The target is a Desulfovibrionales protein containing an organic solvent tolerance-like N-terminal domain. Its site is an exposed strand edge beside a largely hydrophobic sheet face, bordered by loops.

Target sequence: MLGNQPALSKQAPVRITSDKMVYNQAENSVVFQGNVHGTHTDMAIWAERITAYFSDKKKSKDAKQQDKGPGDFGDTIERIVAEGNVRLVANKNEGACAKLTYMVAEGVIRMDGNPILREGQNTVRGESIKFYIRENRSEVLSGTQRRVEAIFYTPKGDKE

The starting design is a 64-residue minibinder that pairs its first strand with that edge and lays its second and third helices against the face.

Starting sequence: MSKKITFEVTVGGKKVRITVDEDDDDVLEALLREMKKNPNKELALAAVVFYRLLNDGFLRRRRQ

In silico complex, binder last:
């Protein structure tokens, strides 16, 4: 991939809106609550709530607790969870589910709660859908007994 | 000439706008630096969160 070295201008801003934002120091998390919407060009996500969990910085040895605040969290996100009528659009893919979990270190997005993933005229449903970002593929899980897998390959194998 | 990415955040009627140069070392690092300078650091944090969410899965595939 990348091979997308050409520095292309981004034309539209990344736009984020929500009704409320709450910092939760005990969980190392930030919650965006109410009509949460993020967009950039042909990509969008909607949810009733999005929570970002930050890693437990083991710490910086010279940092003090007084430095803990929203600005201290930004570079070490462990997990982002979207909940409540979650909808995604990216390129020609659309997704919907009750809950989406992005496990940042693993590069996996998991959709739960009646997940639907659509590409063009193709529609996939299951009990959960996992999207492996680095491999550009998805996997549909039907529970513990019968597994149903539908694997999408994007038109661009990673490559660039 | 520099290429720029702008983030617009609105939470409960409060707004923040952050612009970073795309041709810096790392857009995320530039965004964190601008966030720490912003008087509304908590709103600016939203830009970082959504950049990770969109960039890791969606923005990267959209780049040309």
């Amino acid at each position: 991939m990348l091979g997308n070295q050409p520095a292309l201008s981004k034309q539209a801003p990344v736009r984020i809106t929500s009704d409320k934002m709450v910092y939760n120091q005990a969980e190392n998390s930030v919650v965006f609550q109410g009509n949460v919407h993020g967009t950039h060009t042909d990509m969008a996500i909607w949810a009733e709530r999005i929570t970002a969990y930050f890693s437990d910085k083991k710490k910086s040895k010279d940092a003090k607790q007084q430095d803990k605040g929203p600005g201290d969290f930004g570079d070490t996100i462990e997990r982002i969870v979207a909940e409540g009528n979650v909808r995604l659009v990216a390129n020609k893919n659309e997704g919907a589910c009750a809950k989406l979990t992005y496990m940042v270190a693993e590069g996996v997005i998991r959709m739960d709660g009646n997940p639907i993933l659509r590409e063009g005229q193709n529609t996939v449903r299951g009990e959960s859908i996992k999207f492996y970002i680095r491999e550009n593929r998805s996997e549909v899980l039907s529970g513990t007994q019968r597994r149903v897998e539908a694997i999408f390959y994007t038109p661009k194998g990673d490559k660039e | 000439m520099s290429k720029k990415i702008t983030f617009e955040v609105t939470v409960g009627g409060k707004k923040v706008r952050i612009t970073v140069d795309e041709d810096d070392d790392d857009v995320l690092e530039a965004l964190l630096r601008e966030m720490k300078k912003n008087p509304n650091k908590e709103l600016a944090l939203a830009a970082v969160v959504f950049y990770r969410l969109l960039n890791d899965g969606f923005l990267r595939r959209r780049r040309q």

All structures and binding effects described here are computed, and none has been measured. Each mutant is made from, and compared with, the incumbent, meaning the best design so far.

## Mutant 1

What does p.Glu8Phe + p.Val11Trp + p.Arg61Met do? Predicted affinity is far lower, and no reliable complex emerges. Binder Glu8 and Val11 belong to the pairing strand, with Val11 against target Lys20 and Met21. Large aromatics may disrupt this pairing, though no change is tested alone.

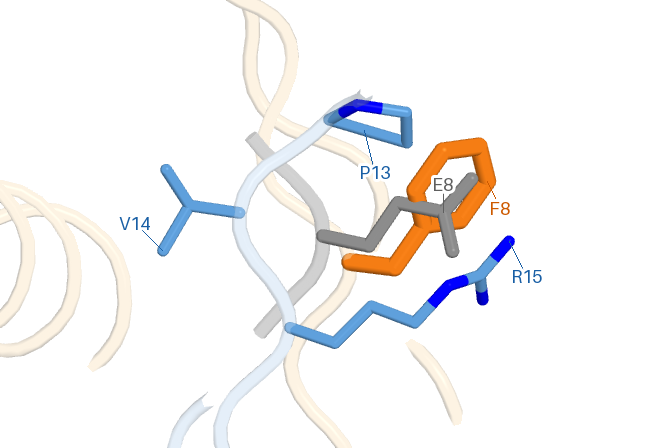
The change p.Glu8Phe near target Pro13, Val14 and Arg15, with the old side chain gray, the new one orange and target residues blue. In every panel, a dashed line is a polar contact in that particular model; a bond that most other predictions lack is treated as absent in the text.

## Mutant 2

How does p.Leu32Phe + p.Ala46Ile + p.Val48Leu fare? It underperforms badly in silico, with no dependable placement. In the incumbent, Ala46 meets target Phe32, while Leu32 and Val48 touch target Gly74. All three grow larger, so crowding is plausible.

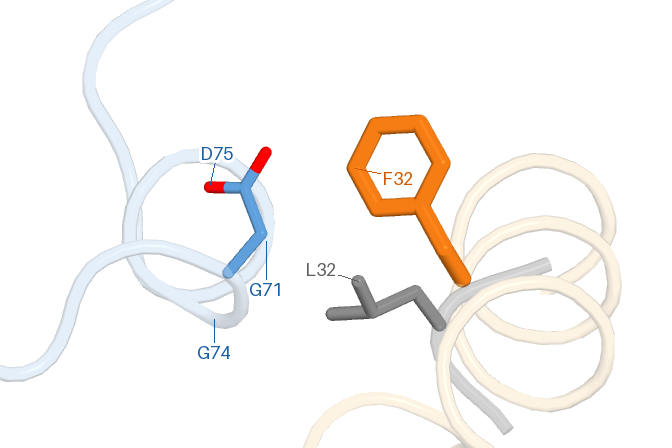
Binder p.Leu32Phe beside target Gly71, Gly74 and Asp75.

## Mutant 3

What follows from p.Gly12His + p.Glu42Met? The predicted effect is negative. Binder Met42 trades target Pro70 for Tyr23 and Val30, while His12 loses glycine's backbone pairing with target Asp19, though a hydrogen bond remains. This binder loop may need glycine's flexibility.

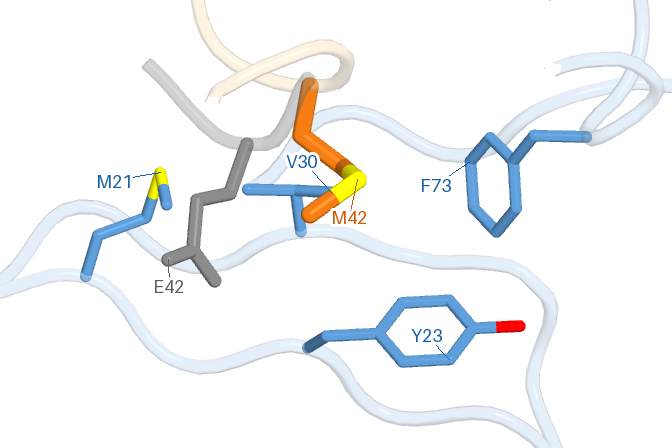
Binder p.Glu42Met among target Met21, Tyr23 and Val30.

## Mutant 4

Does p.Asp56Leu + p.Arg61Glu alter the prediction? Predicted affinity is about unchanged, and the incumbent stays. In the third helix, Leu56 gives up a hydrogen bond to target Tyr102 and adds packing against target Ile109. The binder shifts and sheds other contacts, so gains and losses may cancel.

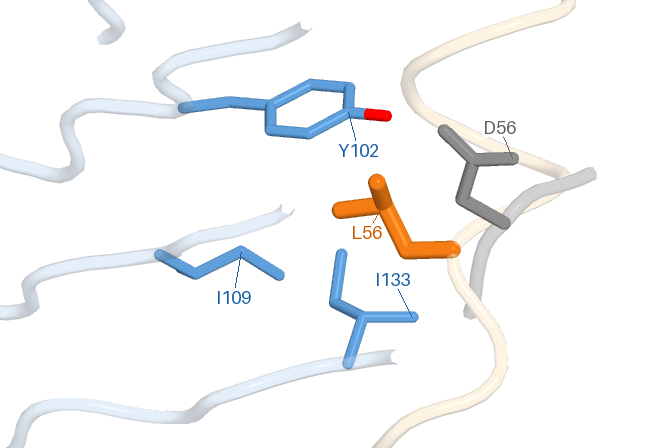
Binder p.Asp56Leu beside target Tyr102 and Ile109.

## Mutant 5

What is the effect of p.Leu32Lys + p.Leu54Met? Predicted affinity is higher, and both changes are carried forward. Lys32, in the first helix, replaces packing with a hydrogen bond to the backbone of target Asp75. Binder loop residue 54 extends its reach from target Met43 to Gly38, Thr39 and His40, suggesting that flexible methionine fits this surface better.

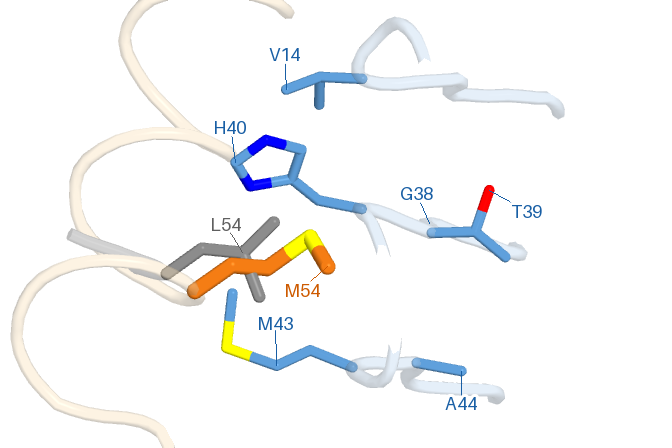
Binder p.Leu54Met against target Gly38, Thr39, His40 and Met43.

## Mutant 6

How does p.Val9Leu + p.Met54Ser + p.Phe58Tyr compare? The predicted effect is strongly negative, leaving the binding geometry uncertain. Serine is probably too short to replace binder Met54. The other changes add bulk by target Ile16 and a hydroxyl by target Leu88 and Ala90, and may contribute.

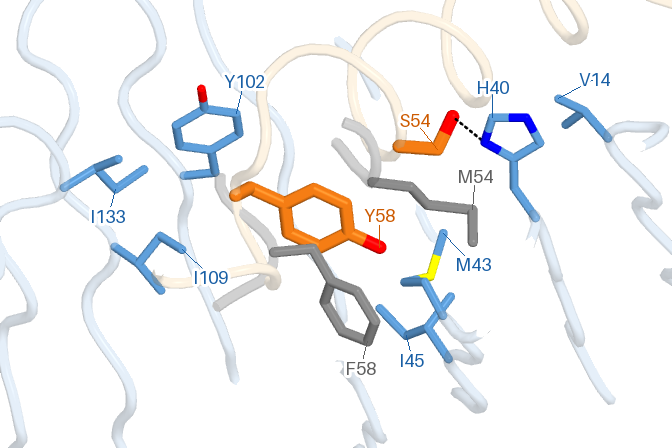
Binder p.Phe58Tyr and p.Met54Ser near target His40, Met43 and Tyr102.

## Mutant 7

What happens with p.Phe50Asn + p.Gly57Trp + p.Phe58Tyr? Predicted affinity is much lower, with no trustworthy pose. The incumbent's Phe50 projects from the second helix among target Ile16, Phe32, Val36 and Ile50. Small, polar asparagine would leave this hydrophobic patch poorly filled, although the third-helix changes could also matter.

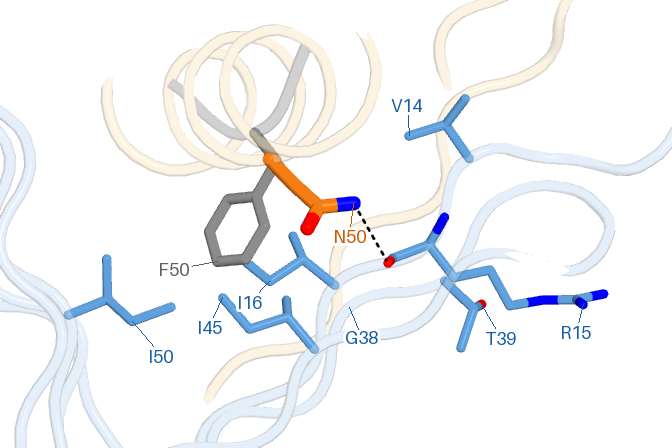
Binder p.Phe50Asn among target Ile16, Gly38 and Ile50.

## Mutant 8

What does p.Lys36Arg + p.Arg52Glu + p.Arg61Phe do? It outperforms the incumbent in silico and replaces it. Binder Phe61 reaches target Leu88, whereas arginine had no steady partner. Binder residue 52 still touches target Ile77 and residue 36 remains unengaged, so the new hydrophobic contact is a plausible but unisolated cause.

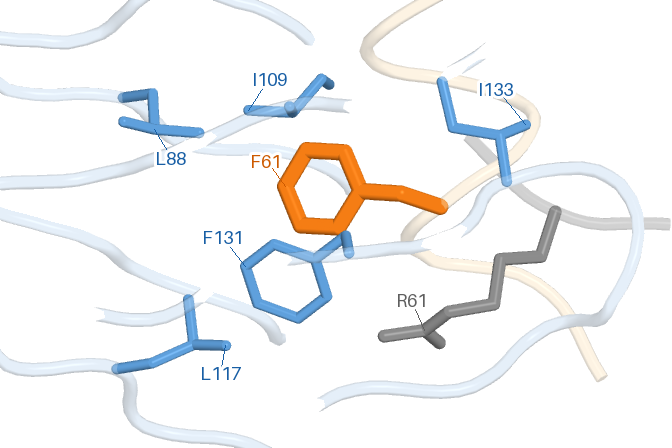
Binder p.Arg61Phe near target Leu88, Ile109 and Phe131.

## Mutant 9

Where does p.Glu42Lys + p.Arg62Leu lead? The predicted effect is positive, and both changes stay. Binder Lys42 adds hydrogen bonds with target Met21 and Tyr23. Leu62, replacing a loosely engaged arginine, rests on target Ala90 and Asn93 and bonds to the latter through its backbone. Either change may seat its helix better.

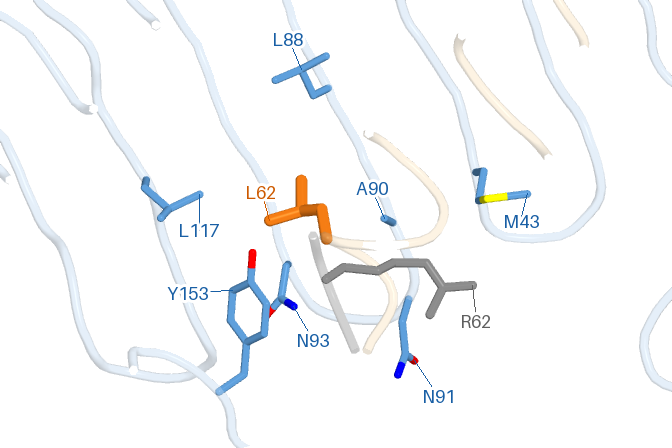
Binder p.Arg62Leu beside target Leu88, Ala90 and Asn93.

## Mutant 10

How does p.Glu8Asp + p.Val11Ile + p.Lys32Glu fare? It underperforms in silico. The binder's strand keeps its pairing and its salt bridge to target Arg15, but binder residue 32 loses its hydrogen bond to target Asp75. Glutamate cannot donate that bond and may be repelled by the aspartate.

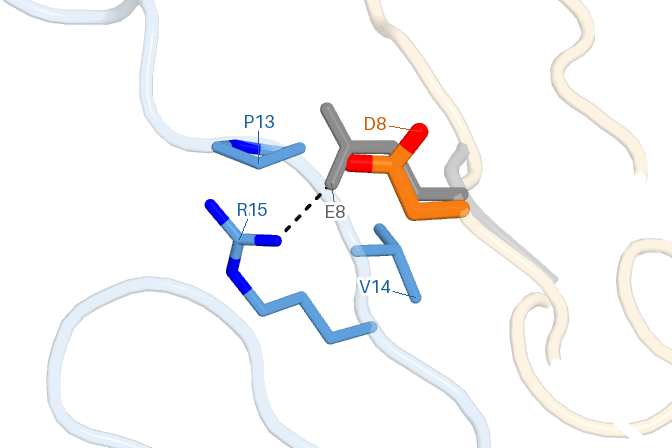
Binder p.Glu8Asp beside target Pro13, Val14 and Arg15.

## Mutant 11

What comes of p.Glu22Gln + p.Leu43Ala + p.Leu62Val? Predicted affinity is lower. Binder Val62 loses leucine's contact with target Ala90 and the backbone bond to target Asn93. Binder positions 22 and 43 have little or no interface contact, making valine's shorter reach the leading suspect.

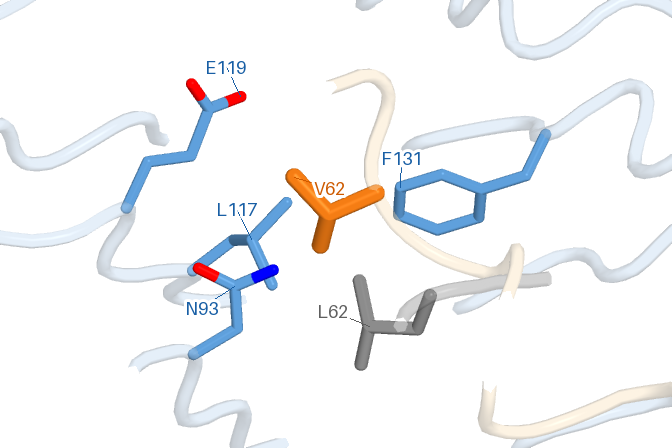
Binder p.Leu62Val near target Asn93 and Leu117.

## Mutant 12

What is the effect of p.Lys42Glu + p.Glu52Gln + p.Phe58Leu? The predicted effect is roughly neutral, so the incumbent stands. Binder Glu42 loses lysine's hydrogen bonds, Gln52 keeps the same neighbours, and Leu58 trades target Ile109 and Phe131 for Ile45. New contacts elsewhere with target Tyr102 and Ile133 may compensate.

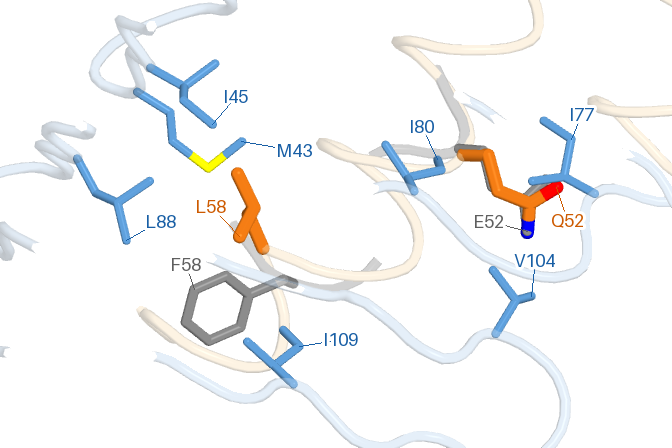
Binder p.Phe58Leu and p.Glu52Gln among target Ile45, Ile77 and Leu88.

## Mutant 13

How does p.Glu22Asp + p.Glu52Leu + p.Leu62Ile compare? In silico, it underperforms. Binder Leu52 loses target Val104, while Ile62 keeps the backbone bond to target Asn93 but moves its packing toward target Leu88. Binder Lys32 also loses its bond to target Asp75, and no single cause stands out.

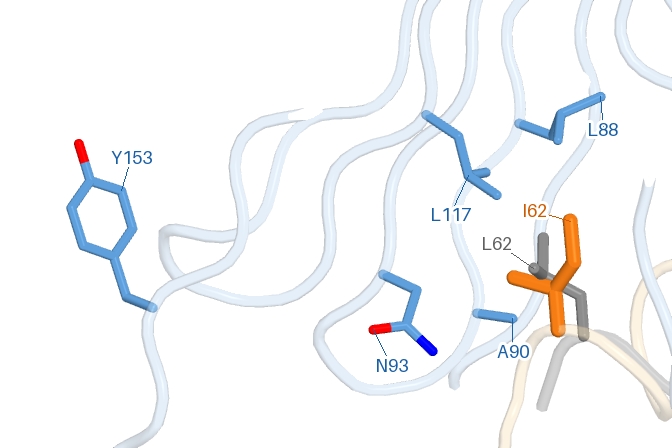
Binder p.Leu62Ile beside target Leu88, Ala90 and Asn93.

## Mutant 14

What happens with p.Leu45Ile + p.Phe50Leu + p.Gln64Ile? The predicted effect is sharply negative, and the binder cannot be placed reliably. The incumbent's Leu45 lies against target Tyr23, Val30 and Phe54. Altering its branching while shrinking binder Phe50 may unseat the second helix.

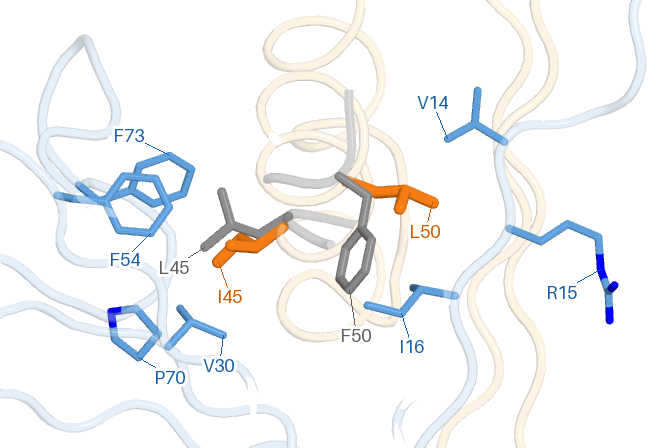
Binder p.Phe50Leu and p.Leu45Ile near target Ile16, Val30 and Phe54.

## Mutant 15

What does p.Phe50Leu + p.Phe61His do? Predicted affinity is far lower. Binder Leu50 touches only the edge strand, losing target Phe32, Gly38 and Ile50, while His61 loses target Phe131 and Asn136. Both sites appear to prefer a large hydrophobic ring, though their shares of the loss are unresolved.

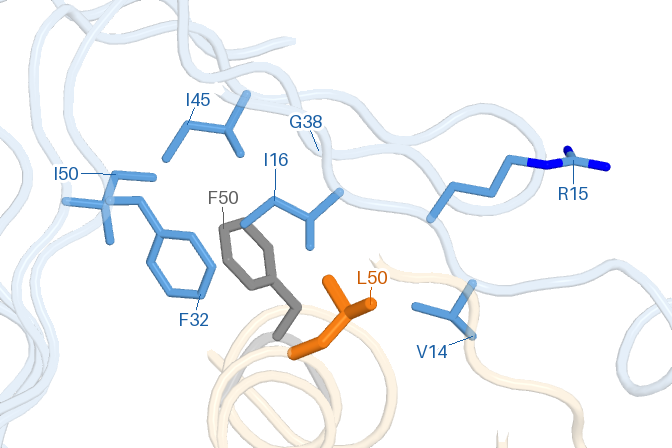
Binder p.Phe50Leu among target Ile16, Phe32 and Ile50.

## Mutant 16

What follows from p.Thr6Ile + p.Glu8Asp + p.Leu59Lys? Predicted affinity is higher, and all three changes join the incumbent. Binder Lys59 gives up some hydrophobic packing but forms a salt bridge with target Asp42, replacing one from binder Arg63. Binder Ile6 and Asp8 preserve strand pairing, although the bridge to target Arg15 disappears. Binder Lys32 gains a bridge to target Asp75, so better charge matching at the loops may help.

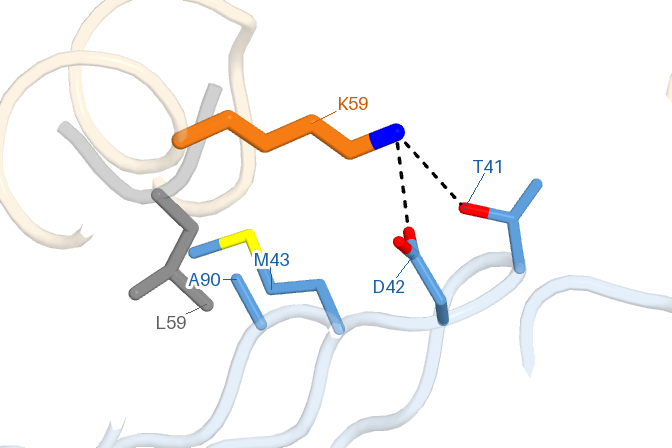
Binder p.Leu59Lys beside target Asp42 and Met43.

## Mutant 17

How does p.Asn38His + p.Phe58Leu fare? The predicted effect is negative. Binder residue 38 has no steady target contact either way, while Leu58 gains target Ile45 but loses Met43, Leu100, Tyr102 and Ile109. Leucine probably covers this surface less well, a cost that mutant 12's different background may have masked.

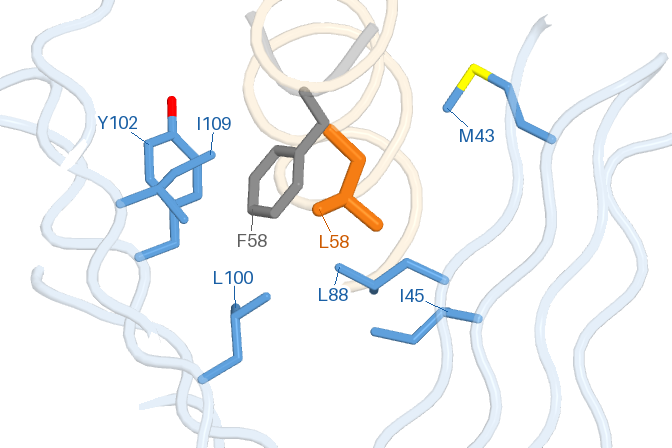
Binder p.Phe58Leu among target Leu88, Leu100 and Tyr102.

## Mutant 18

Where does p.Met35Ala + p.Val48Ile lead? It underperforms by a wide margin in silico. Binder residue 35 loses target Pro70, both new side chains meet target Phe73, and binder Lys32 lets go of target Asp75. This suggests a less favorable arrangement against that target loop.

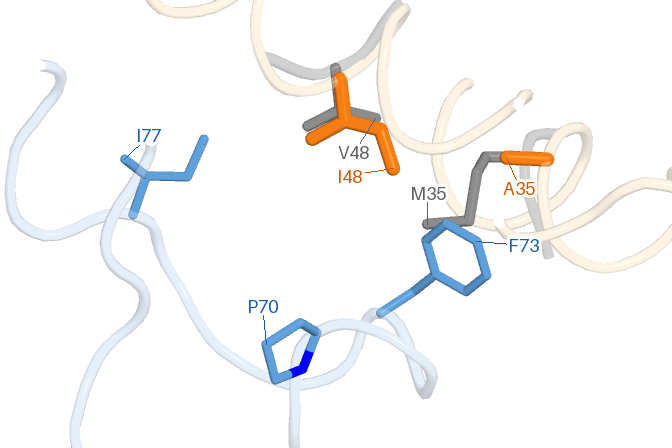
Binder p.Met35Ala and p.Val48Ile near target Pro70, Phe73 and Ile77.

## Mutant 19

What comes of p.Lys3Pro + p.Leu45Lys? Predicted affinity is lower. Binder Lys45 keeps target Phe54 but loses Tyr23 and Pro70, and a charge probably suits this hydrophobic spot poorly. Binder position 3 is peripheral, though proline could affect its backbone.

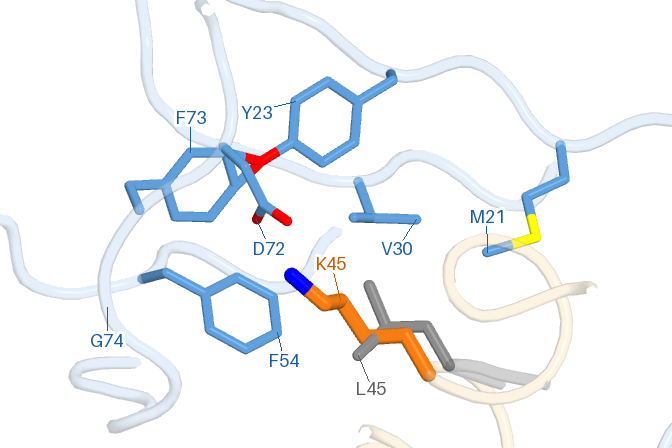
Binder p.Leu45Lys among target Tyr23, Val30 and Phe54.

## What the predictions favor

The best design is mutant 16, which also inherits the changes of mutants 5, 8 and 9. Its predicted affinity is far higher than the starting design's, and its interface is modelled with confidence.

Final sequence: MSKKIIFDVTVGGKKVRITVDEDDDDVLEALKREMRKNPNKKLALAAVVFYELMNDGFKRFLRQ

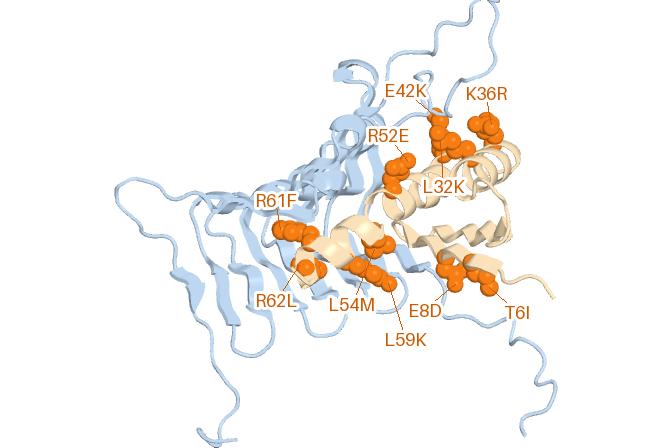
The final complex, with the target pale blue, the binder pale orange and side chains that differ from the start as orange spheres.

The predictions favor backbone pairing between binder residues 6 to 12 and the target edge from Val14 to Asp19, with compact valines at binder positions 9 and 11 and glycine at 12. Across the sheet face, they favor hydrophobic binder side chains: Leu45, Val49, Phe50 and Leu53 on the second helix, flexible Met54 after it, and Phe58, Phe61 and Leu62 on the third. At the rim, binder Lys32 and Lys59 complement target Asp75 and Asp42, while binder Met35 rests on target Pro70.

Because the changes come in groups, the warnings are inferences. The predictions argue against adding bulk to the pairing strand or binder positions 46 and 48, shortening binder residues 35, 50, 54 or 62, and placing an acid at binder position 32 or a charge at 45.